# Substitutions in a minibinder against a pyridoxamine 5'-phosphate oxidase family protein

The target is a bacterial pyridoxamine 5'-phosphate oxidase family protein.

Target sequence: MLDIDEMGTKEIHELLKKVGHGHLSCALEGHPYVVPMHYYFEEPNIYIFTTLWMKTKYIDANPEVCLQVEEFYNLKHWRSVTVTGRAEHITLEQDIDRVMQFIKKQNPTLSPAINRTWIDAWSRGEVMALYCIHPSEMSGRTTEGVTHLARIKN

Starting binder sequence: SSNMVAFIFLYFMLQSAADMLEQGLDLDPFYDALIKRTGSYEGAREALDAASESAKRRGKDSPKFQKVIDELRKKIDEDEQ

A model of the two together, with the target as the first chain:
């Protein structure tokens, strides 16, 4: 039988810091929307950049969001974190610059895939938007032995 | 404003391009995107000038960053001929 435990706050933060990508859910007038998303964790807050106009339209009108992040090795060894909170649109140059410097320091070279996605979106004239997610609740679930597998997979 | 956000993102992308050049990857995708976004050679030069000034203002101007700016400027000049 597969045992599933609740994650403590420290383990949740460790997963958020380690993974850096997940799925962001938002909603407008009862219509849900979810997309894969890179994020940057600066405890206790989460930063996201959006290149999709529809996503920014949803979030600006309804700032309630949910980010799901997981580590999946197989059906018996996984952990998953859900973060609910409010997304704040960051518009001031000084705030954007500080966040960009944090991201660059944490990830000195972005992957080629991330760079190409940003280049393509920028070339199409899409507005790049920075949001800070202020968590109101975090919860996580884990199977037994996932931490051991996480060390091996590094 | 949206122009300020666009300049900050362009600066970030150009810093990434400088890292890519050190790894042996070419700038053609950045050049194509720059021309597509700005719609003109003059607009492309203005965007590069703004990014270069932003880098200097922030104390982040480096030889590898200037190499990227100079290579893109050269490509613009060659294509405008």
């Amino acid at each position: 039988m597969l045992d599933i435990d609740e994650m403590g706050t420290k383990e949740i933060h460790e997963l958020l810091k380690k993974v850096g990508h997940g799925h962001l859910s938002c909603a407008l007038e009862g219509h849900p929307y979810v997309v894969p998303m890179h994020y940057y964790f600066e405890e206790p807050n989460i930063y996201i950049f959006t290149t999709l106009w529809m996503k920014t339209k949803y979030i600006d009108a309804n700032p309630e969001v949910c980010l799901q992040v997981e580590e999946f090795y197989n059906l018996k060894h996984w952990r998953s974190v859900t973060v609910t909170g409010r997304a704040e649109h960051i518009t001031l140059e000084q705030d954007i610059d500080r966040v960009m410097q944090f991201i660059k320091k944490q990830n000195p070279t972005l992957s080629p895939a991330i760079n190409r996605t940003w280049i393509d979106a920028w070339s199409r004239g899409e507005v790049m938007a920075l949001y800070c997610i202020h968590p109101s609740e975090m919860s996580g679930r884990t199977t037994e032995g996932v931490t051991h597998l996480a060390r091996i997979k590094n | 404003s949206s122009n300020m956000v666009a300049f900050i993102f362009l600066y970030f992308m150009l810093q990434s391009a400088a890292d890519m050049l050190e790894q042996g990857l070419d700038l053609d995708p950045f050049y194509d995107a720059l021309i597509k976004r700005t719609g003109s050679y003059e607009g492309a030069r203005e965007a590069l000038d703004a990014a270069s000034e932003s880098a200097k203002r922030r104390g982040k101007d480096s030889p590898k960053f200037q190499k990227v700016i100079d290579e893109l400027r050269k490509k613009i000049d060659e294509d405008e001929q």

Every structure here is predicted, and every verdict on binding is computed from those structures rather than measured.

## Arg37Phe

The starting binder is the first parent. Its Arg37, in helix 2, hydrogen-bonds to the backbone of target Trp122 and lies against Trp122, Ser123 and Gly125. How does Arg37Phe rate as a modification?

Harmful to binding, most likely. The mutant cannot be placed reliably on the target, so its contacts are unknown. Phenylalanine's side chain cannot donate a hydrogen bond, which may be the problem.

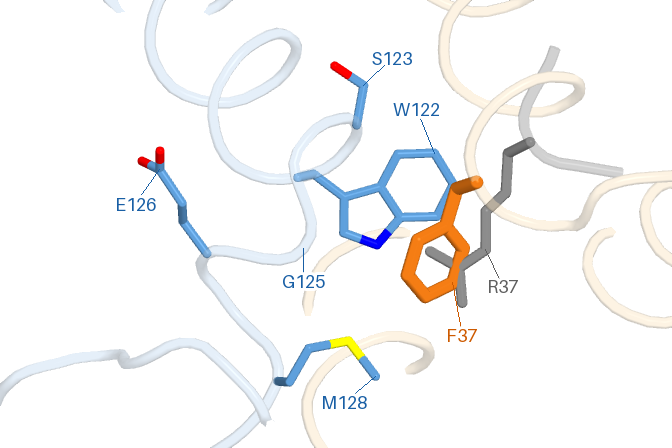
Arg37Phe, with the old side chain gray, the new one orange, and target Trp122, Ser123, Gly125, Glu126 and Met128 blue. Throughout, dashed lines are the polar contacts of just the one model drawn; only those that persist from model to model count as bonds in the text.

## Lys60Gln

Lys60, in a binder loop, only grazes target Gln101. Suppose Lys60Gln were present. Would the binder be a poorer one?

No, it is predicted to be a better one, and this mutant becomes the parent. Gln60 has no stable contact in this model, while binder Met4 gains one with target Ile96. The local contacts do not explain the gain.

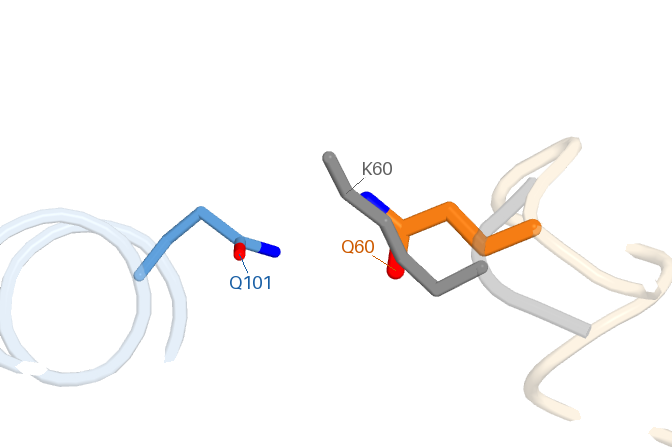
Lys60Gln beside target Gln101.

## Pro29Gln

Pro29, in binder helix 2, makes no consistent contact with the target. How does Pro29Gln look for binding?

Poor; predicted binding deteriorates. Gln29 reaches target Arg116, but binder Met4 and Val5 lose target Ile96 and Phe49, respectively. Proline's rigid backbone may matter more here than an added contact.

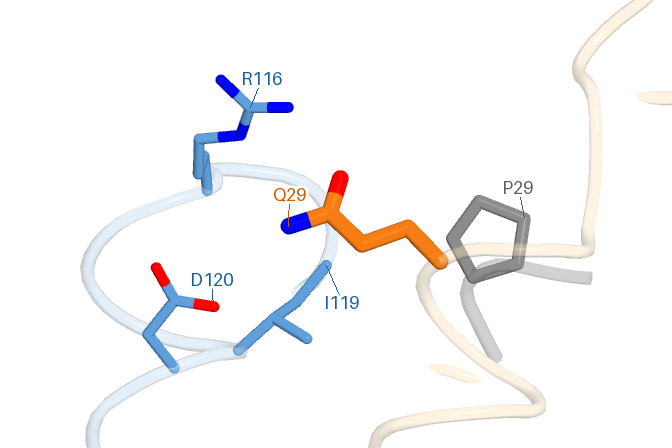
Pro29Gln with target Arg116, Ile119 and Asp120.

## Phe9Trp and Met13Val

In binder helix 1, Phe9 rests on target Phe49, Met100, Trp118 and Trp122, and Met13 on target Ile119 and Trp122. True or false: Phe9Trp with Met13Val would cost some binding?

False; predicted binding stays about the same, and the parent is kept. Trp9 meets target Phe49, Ile96, Met100, Met128 and Leu130 and hydrogen-bonds to the Met128 backbone, while Val13 keeps methionine's partners. The binder shifts, gaining contacts through Ser16 and Met20 and losing others through Met4 and Val5. These changes may cancel, and neither substitution can be judged separately.

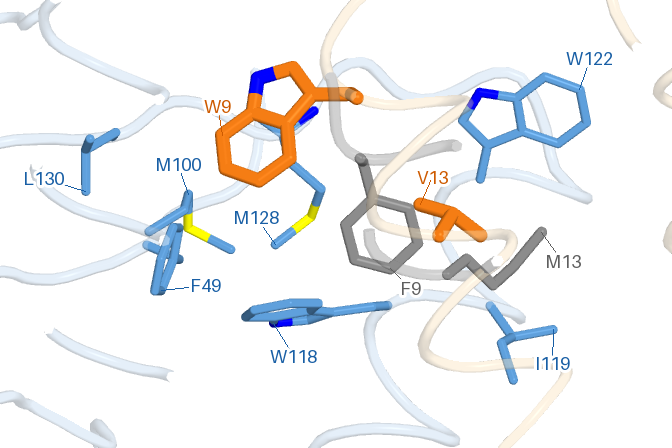
Phe9Trp and Met13Val among target Phe49, Met100, Trp118, Ile119, Trp122, Met128 and Leu130.

## Phe12Tyr

Phe12, in binder helix 1, sits against target Met100, Gln101 and Lys104. In which direction does Phe12Tyr shift affinity?

Downward; predicted affinity drops. Tyr12 hydrogen-bonds to the side chain and backbone of target Asp97 and keeps Met100 and Gln101, but the binder moves and its Met4 and Val5 lose hydrophobic contacts. Satisfying the hydroxyl may pull the helix into a less favorable position.

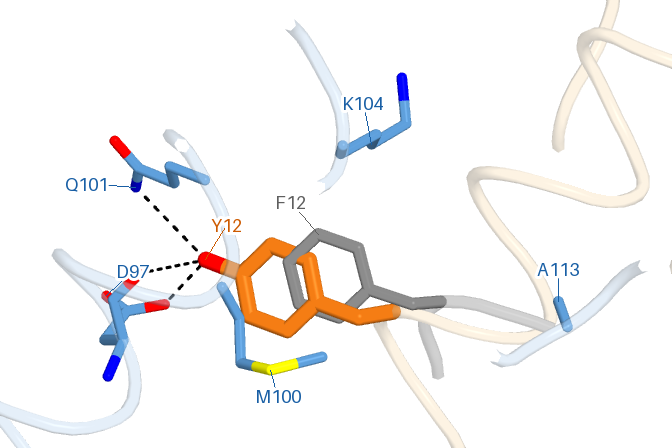
Phe12Tyr with target Asp97, Met100, Gln101, Lys104 and Ala113.

## Arg37Lys

The parent's Arg37 touches target Trp122 and Ser123 and hydrogen-bonds to the Trp122 backbone. What is the likely effect of Arg37Lys?

A large predicted loss in binding. No dependable bound arrangement emerges. Since lysine keeps the positive charge, the site probably needs arginine's reach or its flat, hydrogen-bonding guanidinium group.

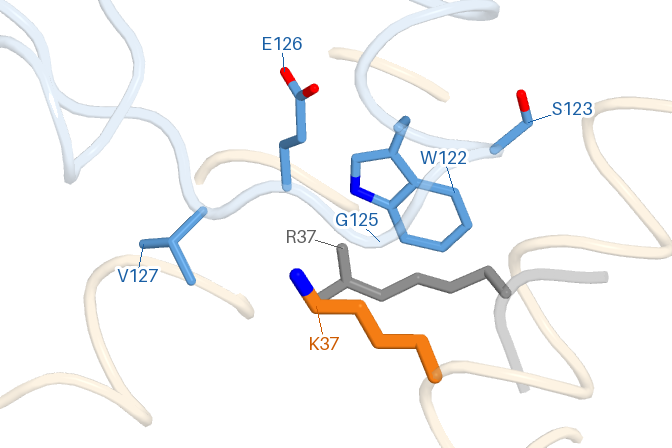
Arg37Lys near target Trp122, Ser123, Gly125, Glu126 and Val127.

## Ser16Ala and Met20Leu

In binder helix 1, Ser16 brushes target Lys104 and Met20 has no regular partner. How do Ser16Ala and Met20Leu rate together?

Highly beneficial, by prediction, and this mutant becomes the parent. The binder repositions, with Ala16 against target Asn115 and Ile119, and Leu20 against target Pro112, Asn115 and Arg116. Binder Phe9, Met13 and Gln15 gain contacts, while Met4 and Val5 lose some. Both new residues are nonpolar and favor helices, and may seat this end of the helix more snugly. The credit belongs to the pair.

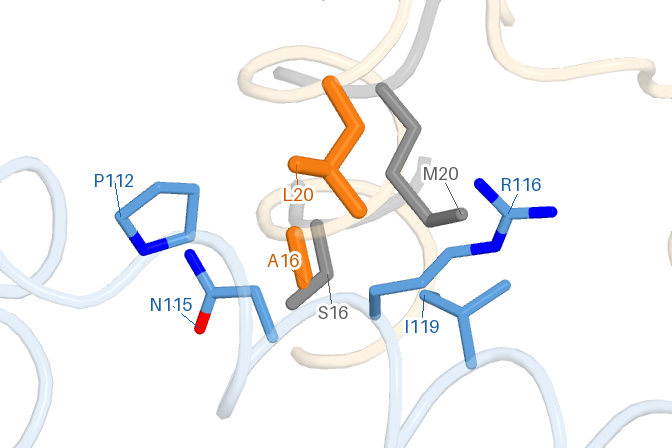
Ser16Ala and Met20Leu with target Pro112, Asn115, Arg116 and Ile119, the old binder overlaid on the new pose.

## Arg37Tyr

Binder Arg37 now hydrogen-bonds to the backbones of target Trp122 and Glu126 and lies against Trp122 and Gly125. Suppose Arg37Tyr were present. Would binding be poorer?

Yes, it is predicted to be much poorer. Tyr37 keeps the packing partners but bonds to the backbones of target Gly125 and Glu126, and binder Leu25 loses target Arg116. The bond to the Trp122 backbone may be hard to replace.

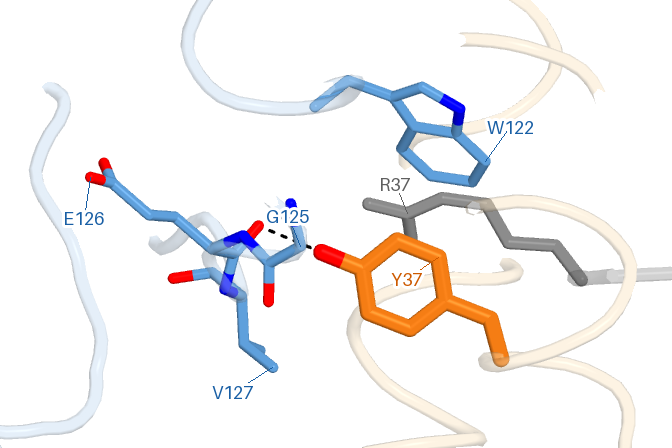
Arg37Tyr with target Trp122, Gly125, Glu126 and Val127.

## Met13Val

The parent's Met13 reaches target Phe49, Trp118, Ile119 and Trp122. How does Met13Val look on its own?

Unfavorable; modelled binding weakens. Val13 retains only target Ile119 and Trp122, and binder Ala17 gains contact with Ile119 as binder Phe30 loses it. Valine seems too short for this aromatic pocket. Its earlier, neutral appearance came with Phe9Trp and in a parent whose Met13 did not reach as deep.

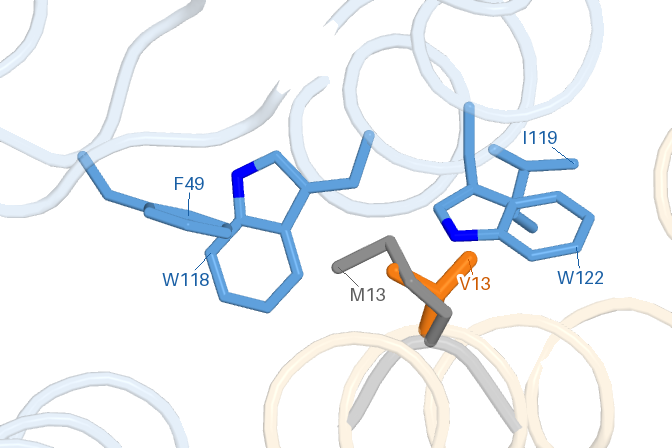
Met13Val among target Phe49, Trp118, Ile119 and Trp122.

## Met13Ile and Arg37Lys

Binder Met13 fills that same pocket, while Arg37 bonds to the target backbone at Trp122 and Glu126. True or false: Met13Ile with Arg37Lys would cost binding?

True, and the predicted loss is large. Ile13 touches only target Trp122, and Lys37 keeps the bond to target Glu126 but not to Trp122. Binder Leu25 loses target Arg116, and binder Gln60 loses a hydrogen bond that it makes to target Gln101 in this parent. Shorter reach at either substituted position could contribute.

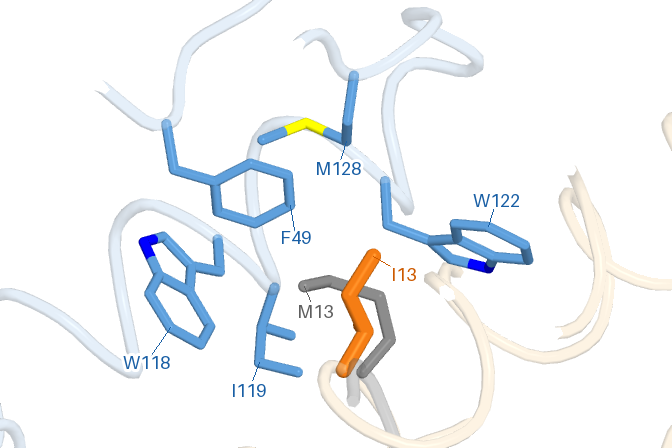
Met13Ile with target Phe49, Trp118, Ile119, Trp122 and Met128.

## Tyr11Met and Arg37Tyr

Tyr11, in binder helix 1, skims target Gln101, while binder Arg37 holds the backbone of target Trp122 and Glu126. Which way do Tyr11Met and Arg37Tyr move affinity?

Sharply downward, by prediction. Met11 finds no lasting partner, and Tyr37 rests on target Trp122 and Ser123 without hydrogen bonds. The binder shifts, with Met4 and Val5 regaining contacts as Phe9 and Met13 lose some. Arg37Tyr was very damaging alone, so it could account for the loss.

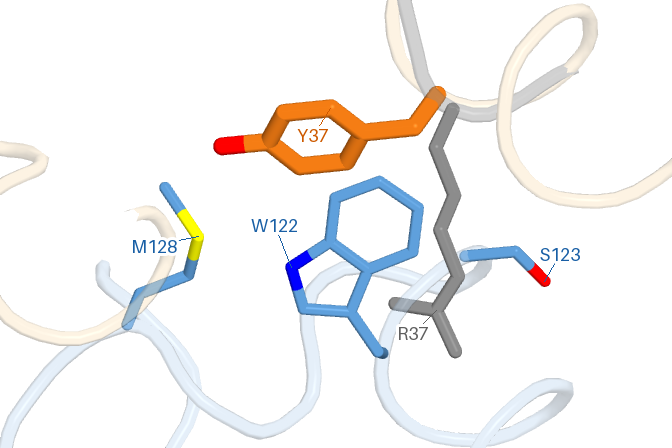
Arg37Tyr with target Trp122, Ser123 and Met128, the old binder overlaid on the new pose.

## Leu25Ala

Leu25, in the loop after binder helix 1, leans on target Arg116 and Ile119. What is Leu25Ala likely to do?

It is expected to weaken binding greatly. Ala25 no longer holds the target, although binder Asp19, Leu20 and Phe30 pick up interactions. Leucine probably covers Ile119 and the hydrocarbon stem of Arg116, which a methyl group cannot do.

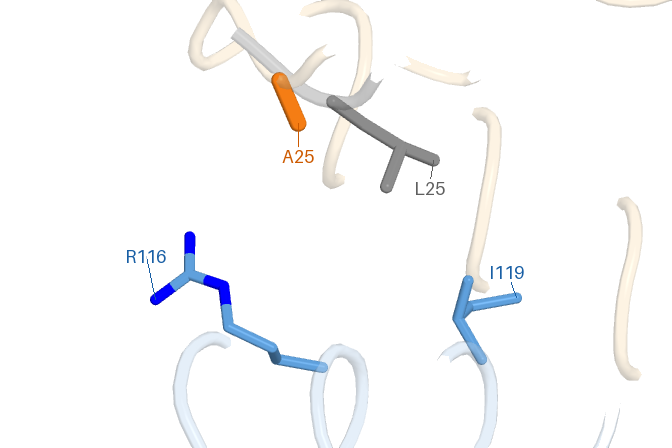
Leu25Ala beside target Arg116 and Ile119.

## Phe9Leu

The parent's Phe9 nestles among target Phe49, Ile96, Met100 and Met128. How does Phe9Leu rate?

Harmful to predicted binding. Leu9 keeps only target Phe49. This broad hydrophobic patch seems to need a large ring, which fits tryptophan being tolerated here alongside Met13Val.

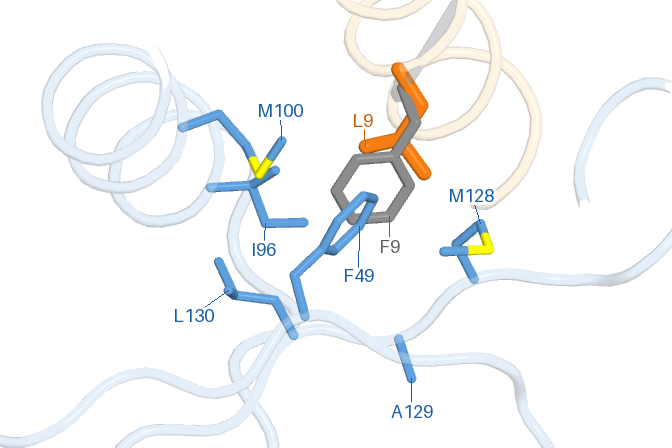
Phe9Leu among target Phe49, Ile96, Met100, Met128 and Leu130.

## Ala33Tyr

Ala33, in binder helix 2, lies against target Trp122 and Ser123. Suppose Ala33Tyr were present. Would this make a poorer binder?

Yes, a far poorer one in the model. Tyr33 adds target Gly125, but binder Arg37, a turn away, loses its bond to target Trp122 and its packing with Trp122 and Gly125. The ring appears to crowd out the arginine.

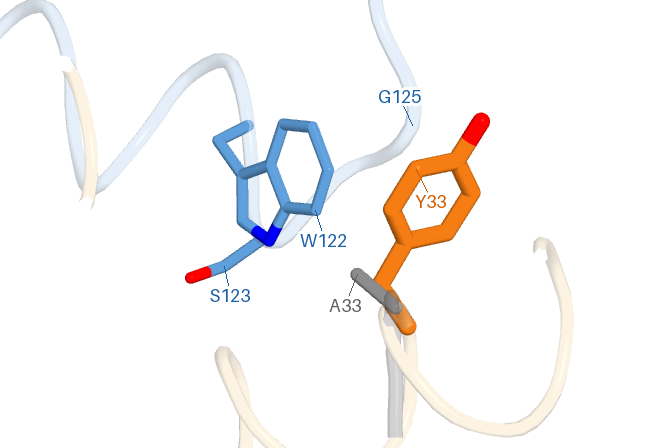
Ala33Tyr with target Trp122, Ser123 and Gly125.

## Pro29Tyr

In this parent, Pro29 makes only glancing contact with target Ser123. How does Pro29Tyr look for binding?

Poor; computed binding declines. Tyr29 lies on target Arg116 and Ile119 and hydrogen-bonds to Asp120, but binder Leu25 loses Arg116 and Ile119, and binder Phe30 loses Ile119. As with glutamine here, new contacts seem to come at the expense of better ones.

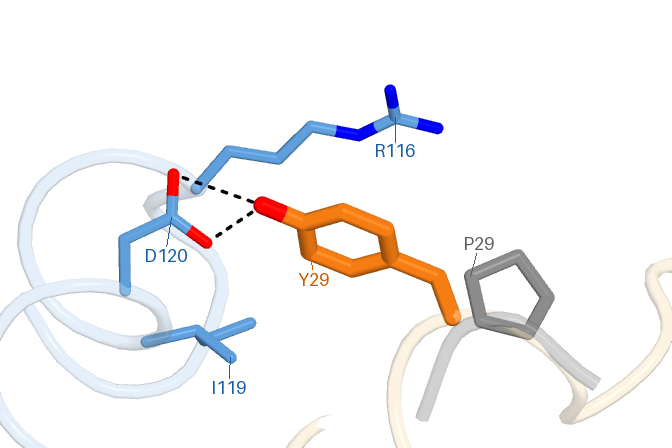
Pro29Tyr with target Arg116, Ile119 and Asp120, the old binder overlaid on the new pose.

## Leu20Phe

Binder Leu20 fits against target Pro112, Asn115 and Arg116. True or false: Leu20Phe would cost binding?

True; much of the predicted binding is lost. Phe20 merely brushes target Thr109. The binder moves, gaining contacts around target Trp122 and Ser123, while its Ala16 loses target Asn115 and Ile119 and its Met13 loses target Phe49. The rigid ring is probably too bulky for leucine's site.

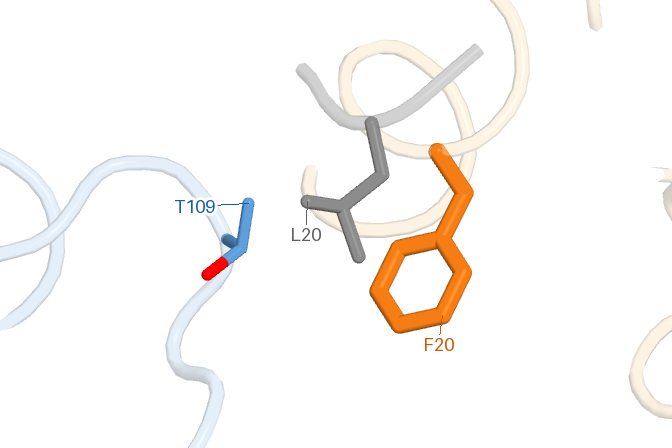
Leu20Phe near target Thr109, the old binder overlaid on the new pose.

## Tyr11Arg

Binder Tyr11 scarcely reaches target Gln101. In which direction does Tyr11Arg shift affinity?

Downward; affinity is expected to drop. Arg11 forms a salt bridge with target Asp97, and binder Arg58 gains packing there, but binder Gln60 loses its hydrogen bond to target Gln101. A salt bridge at the rim competes with water and may not repay that loss.

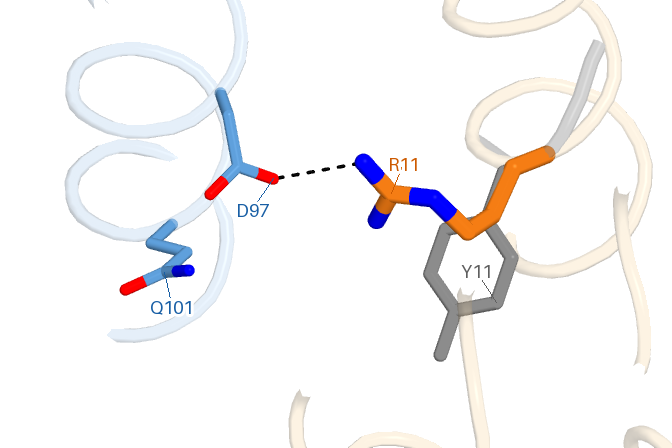
Tyr11Arg with target Asp97 and Gln101.

## Ile8Leu

Ile8, in binder helix 1, contacts target Glu93 and Ile96. What is the likely effect of Ile8Leu?

A predicted gain in binding, so the substitution is kept. Leu8 retains both partners and adds target Asp97, though binder Phe30 loses target Ile119. Leucine branches farther from the backbone, which may suit both its own helix and the opposing surface.

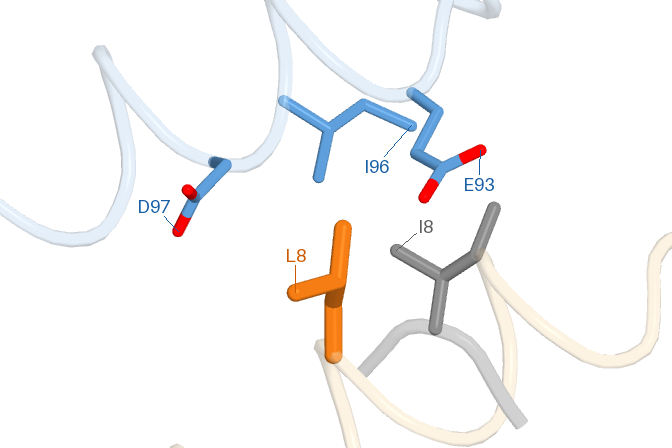
Ile8Leu beside target Glu93, Ile96 and Asp97.

## Ile8Leu, Ser16Ala, Met20Leu and Lys60Gln together

The best design carries these four substitutions. It is predicted to bind far better than the starting binder, and its interface is modelled with confidence.

Final binder sequence: SSNMVAFLFLYFMLQAAADLLEQGLDLDPFYDALIKRTGSYEGAREALDAASESAKRRGQDSPKFQKVIDELRKKIDEDEQ

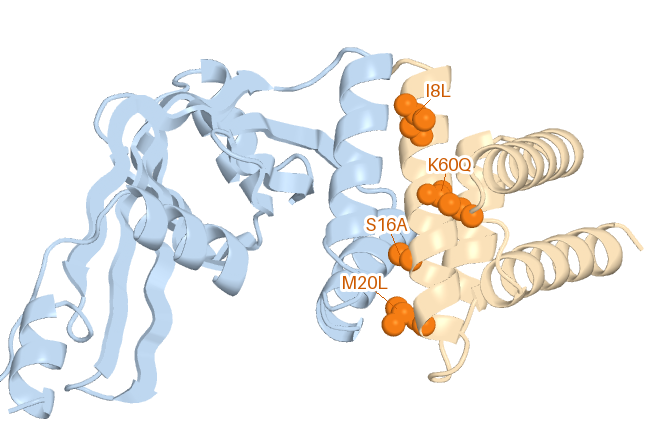
The final complex, with the target pale blue, the binder pale orange and the side chains that differ from the start as orange spheres.

The predictions favor a binder whose first helix presents a closely fitted nonpolar face. That means leucine at position 8 against target Glu93, Ile96 and Asp97, and a large aromatic at 9 on target Phe49, Ile96, Met100 and Met128. It also means phenylalanine at 12 near target Met100 and Lys104, and a long, flexible methionine at 13 among target Phe49, Trp118, Ile119 and Trp122. Binder Ala16 and Leu20, favored as a pair, join Leu25 in covering target Pro112, Asn115, Arg116 and Ile119.

On binder helix 2, the models favor Arg37 bonding to the target backbone at Trp122 and Glu126, a small residue at 33 to leave it room, and proline at 29. Glutamine is preferred to lysine at 60, near target Gln101. The predictions argue against replacing Arg37, shrinking the side chains at 9, 13 or 25, putting rings at 20 or 33, and adding polar contacts at 11, 12 or 29 that disturb existing interactions.